Student: How does a small helical protein hold on to a surface where oily side chains lie among charged ones? It has to cover the former without stranding the latter away from water. The target is an HPt domain-containing protein from Oxalobacteraceae, and the binder has 92 residues.

Target: MATLIDPDFRARLRALNDKYAAGVPALMQTIAQAQARCDGEGPRLEPLTELHRALHAVAGSAATFGFAALGQECRRIEQLVRVLLNEPGPVLTEWPVLSAQVGALLRWAERDAAATHFTA

Starting binder: SDDAEEEFFRELFEEAFEKGKELIRALRNAPGSTDPEEKEEARRLLRRFRRYKAFFVRFMKSREADAESRAIDELVEEYFEAIIEALEKLAQ

A model of the two together, with the target as the first chain:
């Protein structure tokens, strides 16, 4: 059977996935804190860089641990943040729309970050 | 963000995800299989995963990271260790 492998190996990967899952709320809190800084202080270089870093950490890891939809949406938003970091002239006009997308991500993740599809 | 960090993560995680699927296929047979083709496939994957882990560990040690990023880095390293150990068993 294609999935009959060393039970120790499967158990080790499951335990690592569970450890990642336990850390997802803290990852989301870091994103929320960076968003709040961008909202309160304005989307200036430092808070926007913090947001990018927080999204990047999830985007780069989530699929490995079974959170592919979370990782995919974080990557999508991360790319939008990068555009603002590279072209900061329109940042004040574009940030409210981007902030709403971060909010949608956070609300979705609070419901079920492990869901197979992102739904705003 | 650092272009080198971004490139490393993209390559590492995409490669690791695809090689994880290959590992699952390579481990289809029970541990202790004597199939030479499976052993050779396991050896090829093992060399690849050892190289990726080495790059990841150097990256992890060379960067400034907050506590959450360090915790993720440790889990990714443990993930590579688990895959490498499974491949070592197949390659024997």
């Amino acid at each position: 059977m294609a999935t009959l492998i060393d039970p120790d190996f499967r158990a080790r990967l499951r335990a690592l996935n569970d450890k990642y899952a336990a850390g997802v709320p803290a990852l989301m809190q870091t994103i929320a804190q960076a968003q709040a800084r961008c909202d309160g202080e304005g989307p200036r270089l430092e808070p926007l860089t913090e947001l990018h870093r927080a999204l990047h950490a999830v985007a780069g890891s989530a699929a490995t641990f079974g959170f592919a939809a979370l990782g995919q949406e974080c990557r999508r938003i991360e790319q939008l943040v990068r555009v603002l970091l590279n072209e900061p002239g329109p940042v004040l006009t574009e940030w409210p729309v981007l902030s709403a997308q971060v909010g949608a991500l956070l609300r979705w993740a609070e419901r079920d970050a492990a869901a197979t599809h992102f739904t705003a | 963000s650092d272009d080198a960090e971004e490139e490393f993560f993209r390559e590492l995680f995409e490669e690791a995800f695809e090689k994880g699927k290959e590992l699952i296929r390579a481990l289809r047979n029970a541990p202790g299989s004597t199939d030479p083709e499976e052993k050779e496939e396991a050896r090829r994957l093992l060399r690849r995963f050892r190289r990726y882990k080495a790059f990841f560990v150097r990256f992890m040690k060379s960067r400034e990271a907050d506590a959450e990023s360090r915790a993720i880095d440790e889990l990714v390293e443990e993930y590579f260790e688990a895959i490498i150990e499974a491949l070592e068993k197949l390659a024997q």

Tutor: All the structures and outcomes here are computed predictions, with no laboratory measurement behind them. At the start, the binder's third helix lies along the target's Phe9, Leu13, Leu16, Tyr20 and Phe65. Each round makes swaps in the template, the best binder so far.

Student: What happens with Ile72 to Val and Ala86 to Gly?

Tutor: The result is a far poorer predicted binder, with no reliable placement on the target. Ile72 rests on the target's Leu27, Ala57 and Ser61, and Ala86 on its Phe9. Both swaps remove nonpolar surface, and glycine can loosen a helix, so either could be responsible.

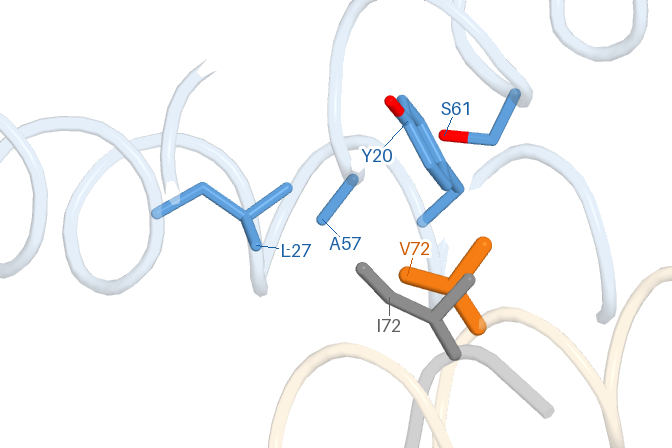
Binder Ile72 to Val near target Tyr20, Leu27, Ala57 and Ser61, with the old side chain gray, the new one orange and target residues blue. Only one of the repeated predictions is pictured each time, with dashes for its possible hydrogen bonds; the text goes by what most predictions agree on, which may be fewer bonds.

Student: And Glu6 to Lys with Phe13 to Lys?

Tutor: The modelled interaction gets weaker. Position 6 still lies against the target's His56, while Lys13 only grazes its Gly60, Ser61 and Thr64. The binder's Arg10 now sits near the target's Arg75, so the first helix may be too positive for this region.

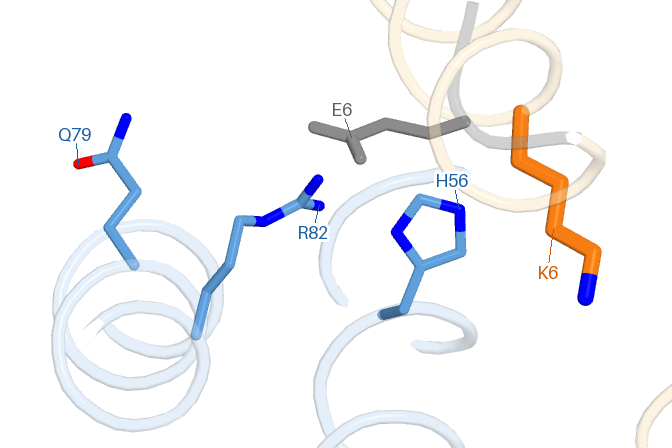
Binder Glu6 to Lys beside target His56, Gln79 and Arg82.

Student: What about Glu14 to Lys and Ala86 to Val?

Tutor: That pair is predicted to destabilize the complex greatly, leaving its arrangement uncertain. Glu14 has no steady target contact, but Ala86 meets the target's Phe9, where a branched valine might not fit. The charge reversal could also contribute.

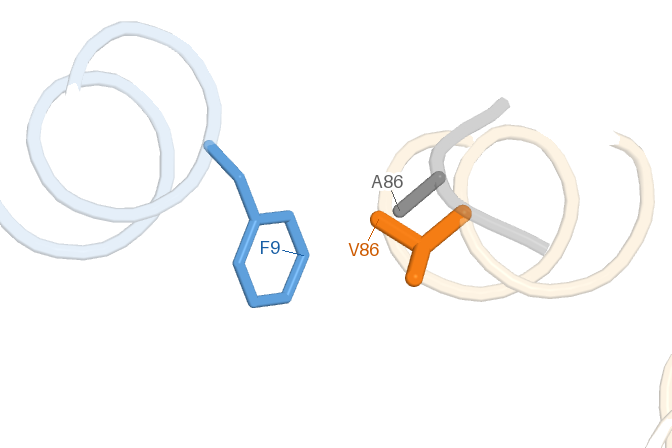
Binder Ala86 to Val beside target Phe9.

Student: Arg28 to Gly and Ala82 to Gly?

Tutor: This variant is predicted to bind far more weakly, and no convincing complex emerges. Arg28 only brushes the target's Ala2 and Leu4, whereas Ala82 sits against its Phe9 and Arg12. Glycines strip away those side chains and probably soften both helices.

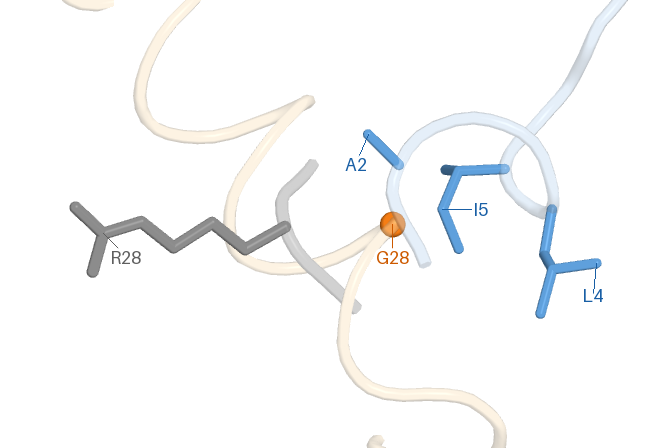
Binder Arg28 to Gly near target Ala2, Leu4 and Ile5.

Student: How do Phe9 to Tyr, Glu78 to Ala and Ile83 to Leu fare?

Tutor: They give a poorer predicted binder. Tyr9 makes no lasting contact, Ala78 still meets the target's Leu16, and Leu83 its Phe9. The binder's Glu68 gains a hydrogen bond to target Thr30, but its Arg28 approaches target Arg10. That repulsion may contribute.

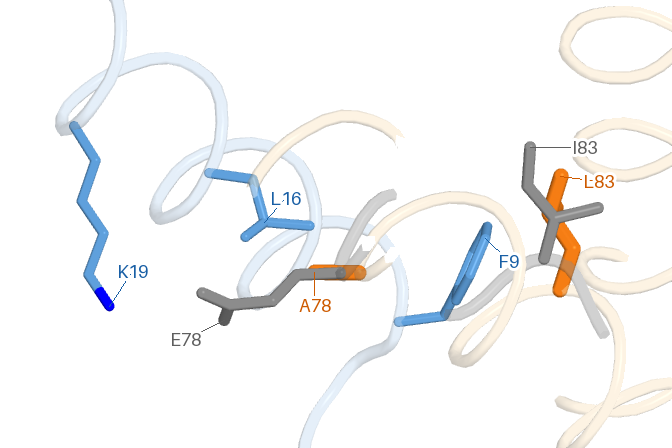
Binder Glu78 to Ala and Ile83 to Leu near target Phe9, Leu16 and Lys19.

Student: Asn29 to Gln with Ile83 to Thr?

Tutor: The modelled interaction gets much weaker, and the binder's position becomes unclear. Asn29 hardly reaches the target's Leu4, while Ile83 presses on its Phe9. Putting a polar hydroxyl against that ring seems the likelier cost, though neither swap appears alone.

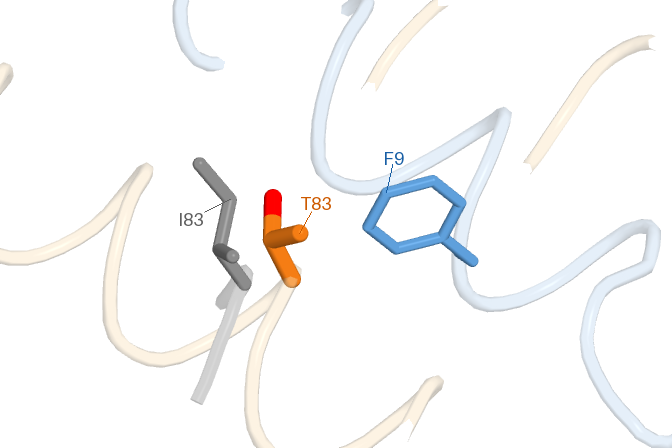
Binder Ile83 to Thr beside target Phe9.

Student: What do Phe9 to Glu and Phe17 to Tyr do?

Tutor: They are predicted to destabilize the complex severely, with no dependable binding geometry. Neither binder phenylalanine touches the target steadily, so the contacts don't explain it. More polar side chains might disturb the binder's own core.

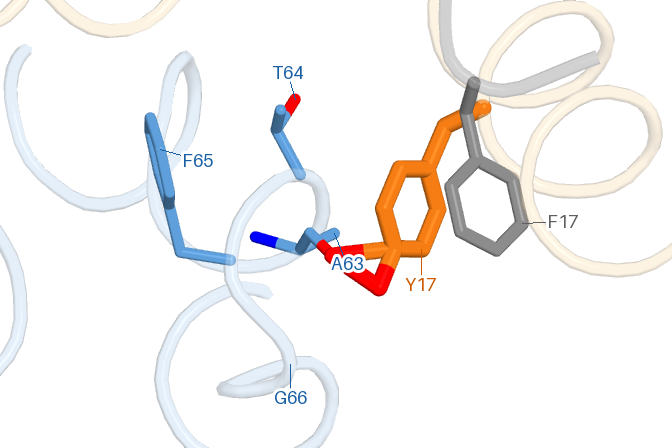
Binder Phe17 to Tyr near target Ala63, Thr64, Phe65 and Gly66.

Student: Leu27 to Gly and Ser69 to Val?

Tutor: Predicted binding is about the same, and the template stays. The binder's position 27 has no steady contact either way, and position 69 just skims the target's Ala57. The binder's Glu68 leaves target Leu27 at no evident cost.

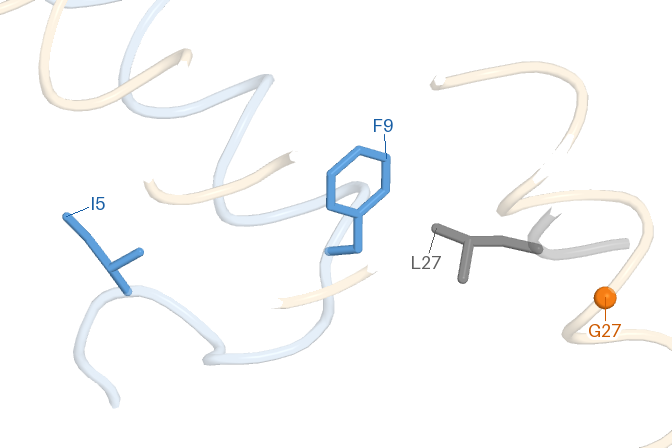
Binder Leu27 to Gly near target Ile5 and Phe9.

Student: Then Arg10 to Lys and Tyr79 to Phe?

Tutor: This is a much poorer predicted binder, which cannot be placed with confidence. The binder's Arg10 has no steady partner, and Tyr79 lies on the target's Leu13 and Leu16. Phenylalanine keeps the ring and lysine the charge, so the contacts offer no clear reason.

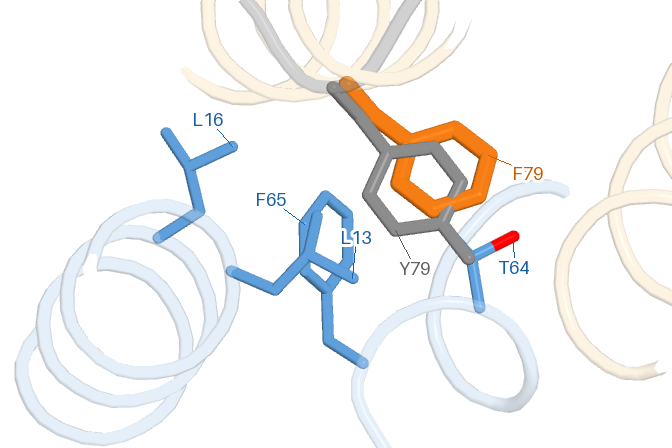
Binder Tyr79 to Phe among target Leu13, Leu16, Thr64 and Phe65.

Student: Pro31 to Glu and Glu78 to Phe?

Tutor: The variant is predicted to bind much more weakly, without a trustworthy docked position. Pro31 is in a loop with no steady target contact, and the binder's Glu78 leans on target Leu16. A bulky ring may crowd that edge, or losing proline may alter the loop.

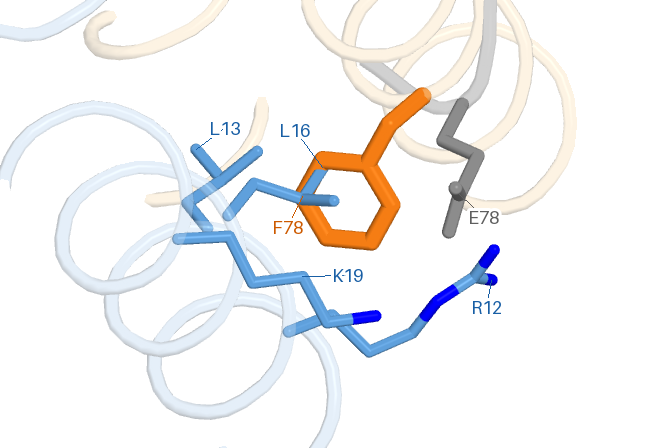
Binder Glu78 to Phe, overlaid on the earlier pose, near target Arg12, Leu13, Leu16 and Lys19.

Student: What about Glu7 to Asp and Ala82 to Val?

Tutor: The modelled interaction gets far stronger, and this becomes the template. Glu7 has no steady partner, but Asp7 forms salt bridges with the target's Arg75 and Arg82, despite the target's Glu78 nearby. Val82 keeps alanine's contacts with target Phe9 and Arg12 and also reaches Leu13. Charge pairing and fuller nonpolar packing are both plausible causes, and their shares can't be separated.

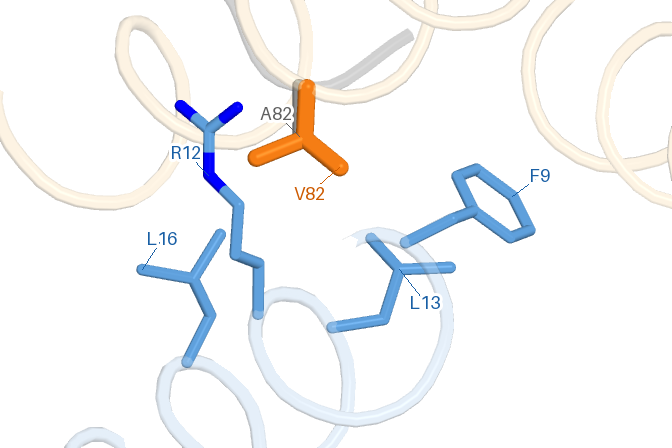
Binder Ala82 to Val among target Phe9, Arg12, Leu13 and Leu16.

Student: Asp3 to Ala and Ile24 to Val?

Tutor: Together they make a far poorer predicted binder. In the new template, Asp3 forms a salt bridge with the target's Arg82, which alanine can only brush. Position 24 stays on the target's Phe9, so the lost charge pair is the more obvious suspect.

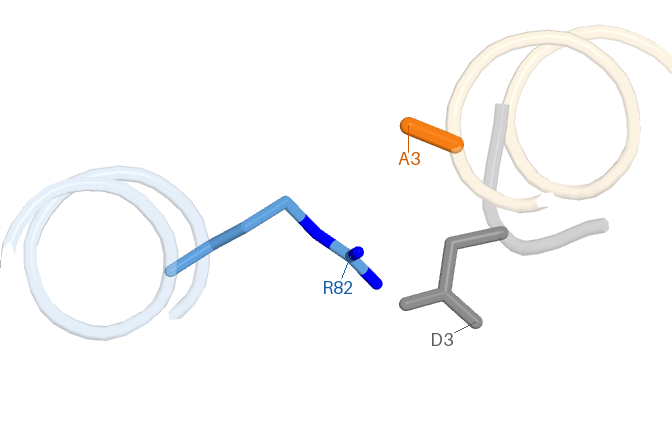
Binder Asp3 to Ala beside target Arg82, with the old binder overlaid on the new pose.

Student: Lys21 to Ile, Arg25 to Glu and Arg28 to Phe?

Tutor: This design is predicted to bind more tightly, and all three swaps carry forward. Lys21 touches the target's Leu13, while Ile21 covers both Leu13 and Phe9. Position 25 goes from no steady contact to a salt bridge with target Arg10. Phe28 lies on target Ile5 and Asp6, without arginine's repulsion from that same Arg10.

The binder's Tyr79 also gains a hydrogen bond to the backbone of target Thr64. Salt bridges from binder Asp3 to target Arg82 and binder Lys89 to target Asp6 disappear, but better matching of oily and charged groups apparently outweighs that.

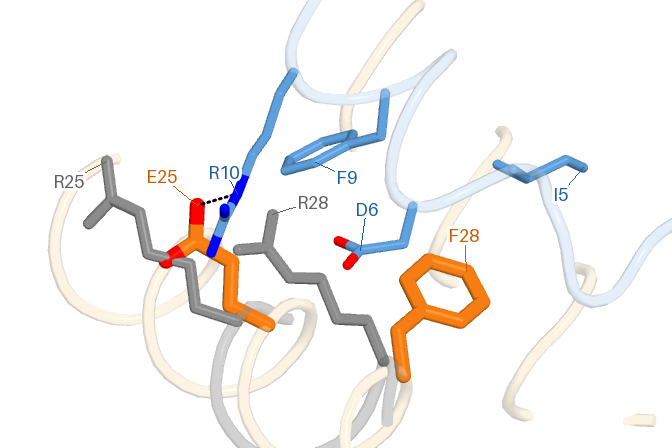
Binder Arg28 to Phe and Arg25 to Glu near target Ile5, Asp6, Phe9 and Arg10.

Student: Ser1 to Tyr and Glu25 to Asp?

Tutor: The modelled interaction hardly changes, so neither is kept. Position 1 has no steady contact, and Asp25 preserves the salt bridge to the target's Arg10. Either acid seems to serve.

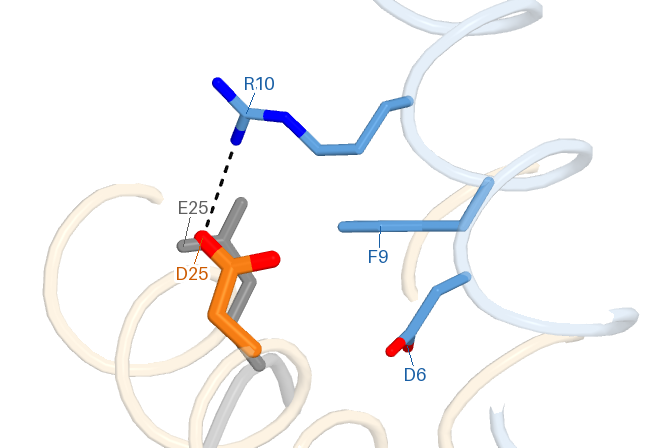
Binder Glu25 to Asp near target Asp6, Phe9 and Arg10.

Student: Glu14 to Arg with Ile24 to Val?

Tutor: These are predicted to stabilize the complex, and both join the template. Glu14 merely grazes the target's Ala63 and Thr64, whereas the longer arginine settles against them. Val24 remains on target Phe9. The binder's Asp3 regains target Arg82, while Tyr79 loses its backbone hydrogen bond. Val24 now features in both a gain and a loss, suggesting that the accompanying swaps matter more.

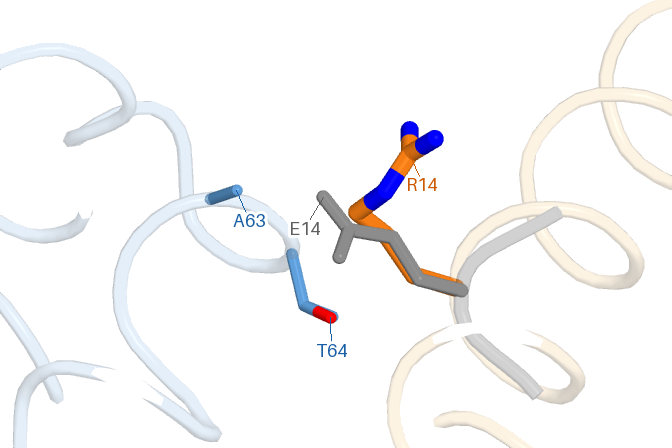
Binder Glu14 to Arg beside target Ala63 and Thr64.

Student: Arg14 to Leu and Glu64 to Gln?

Tutor: Predicted binding stays level, and the template is unchanged. Leu14 covers the target's Ala63 and Thr64 too, suggesting that packing counts for more than charge here. The binder's loop position 64 has no steady contact, and Tyr79 recovers its backbone hydrogen bond without a net gain.

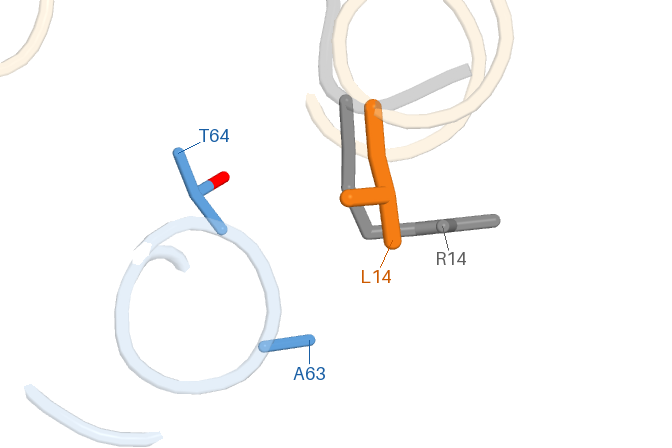
Binder Arg14 to Leu beside target Ala63 and Thr64.

Student: And Arg14 to Lys with Phe17 to Met?

Tutor: The modelled interaction weakens. Lys14 keeps the target's Ala63 but loses Thr64, and Met17 only skims that threonine, which Phe17 covers in the template. The binder's Tyr79 also leaves Thr64, and Ile83 leaves target Phe9. A new salt bridge from binder Glu78 to target Lys19 apparently cannot repay the lost packing.

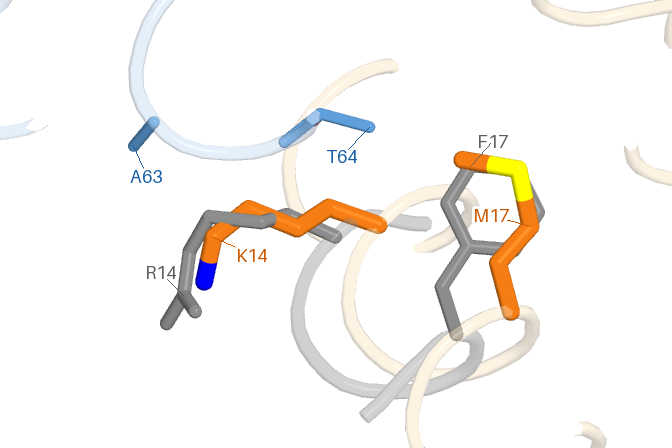
Binder Arg14 to Lys and Phe17 to Met near target Ala63 and Thr64.

Student: Tyr79 to Leu and Glu85 to Asp?

Tutor: There is little change in predicted binding, so the template stands. Tyr79 touches the target's Leu13, Leu16, Thr64 and Phe65 and hydrogen-bonds to its Asn17; leucine retains only Leu16. Binder Ile83 also loses target Phe9. Asp85 still pairs with target Arg12, and new contacts may compensate: binder Glu78 with target Lys19, and binder Leu90 with target Ile5. Tyrosine thus looks replaceable here, and the earlier loss involving Phe79 remains unexplained.

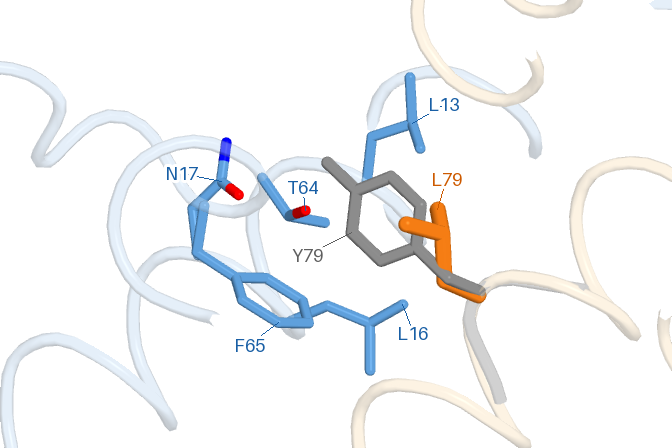
Binder Tyr79 to Leu among target Leu13, Leu16, Asn17, Thr64 and Phe65.

Student: Which design comes out best?

Tutor: The one carrying Glu7 to Asp, Glu14 to Arg, Lys21 to Ile, Ile24 to Val, Arg25 to Glu, Arg28 to Phe and Ala82 to Val. It is a far better predicted binder than the start, with a confidently modelled interface.

Final binder: SDDAEEDFFRELFREAFEKGIELVEALFNAPGSTDPEEKEEARRLLRRFRRYKAFFVRFMKSREADAESRAIDELVEEYFEVIIEALEKLAQ

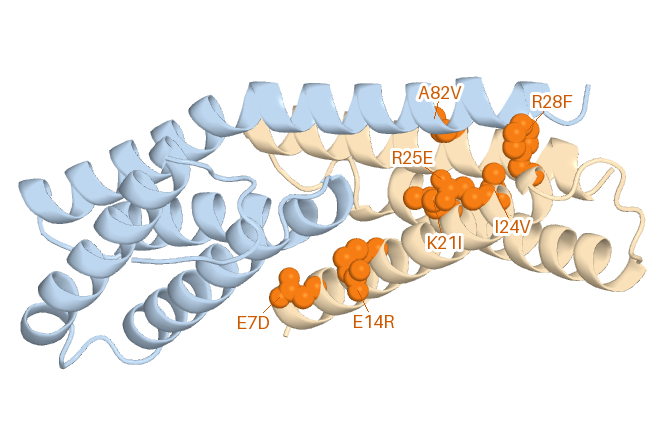
The final complex, with the target pale blue, the binder pale orange and side chains that differ from the start as orange spheres.

Student: So what does this target want?

Tutor: The predictions favor nonpolar cover over its Phe9 and Leu13, from the binder's Ile21, Val24, Val82, Ile83 and Ala86, with Phe28 alongside. The binder's Ile72, Leu75, Val76 and Tyr79 extend that cover across the target's Leu16, Tyr20, Leu27 and Phe65. The target's Ala63 and Thr64 suit arginine or leucine at binder position 14, with Phe17 next to it.

Around this core, they favor acids facing the target's arginines: binder positions 3 and 7 toward Arg82 and Arg75, position 25 toward Arg10, and position 85 toward Arg12. They disfavor positive charges near those arginines, glycine or threonine in place of the side chains packing on target Phe9, and extra bulk at binder positions 78 and 86. Since the swaps always come in groups, each of these preferences is an inference.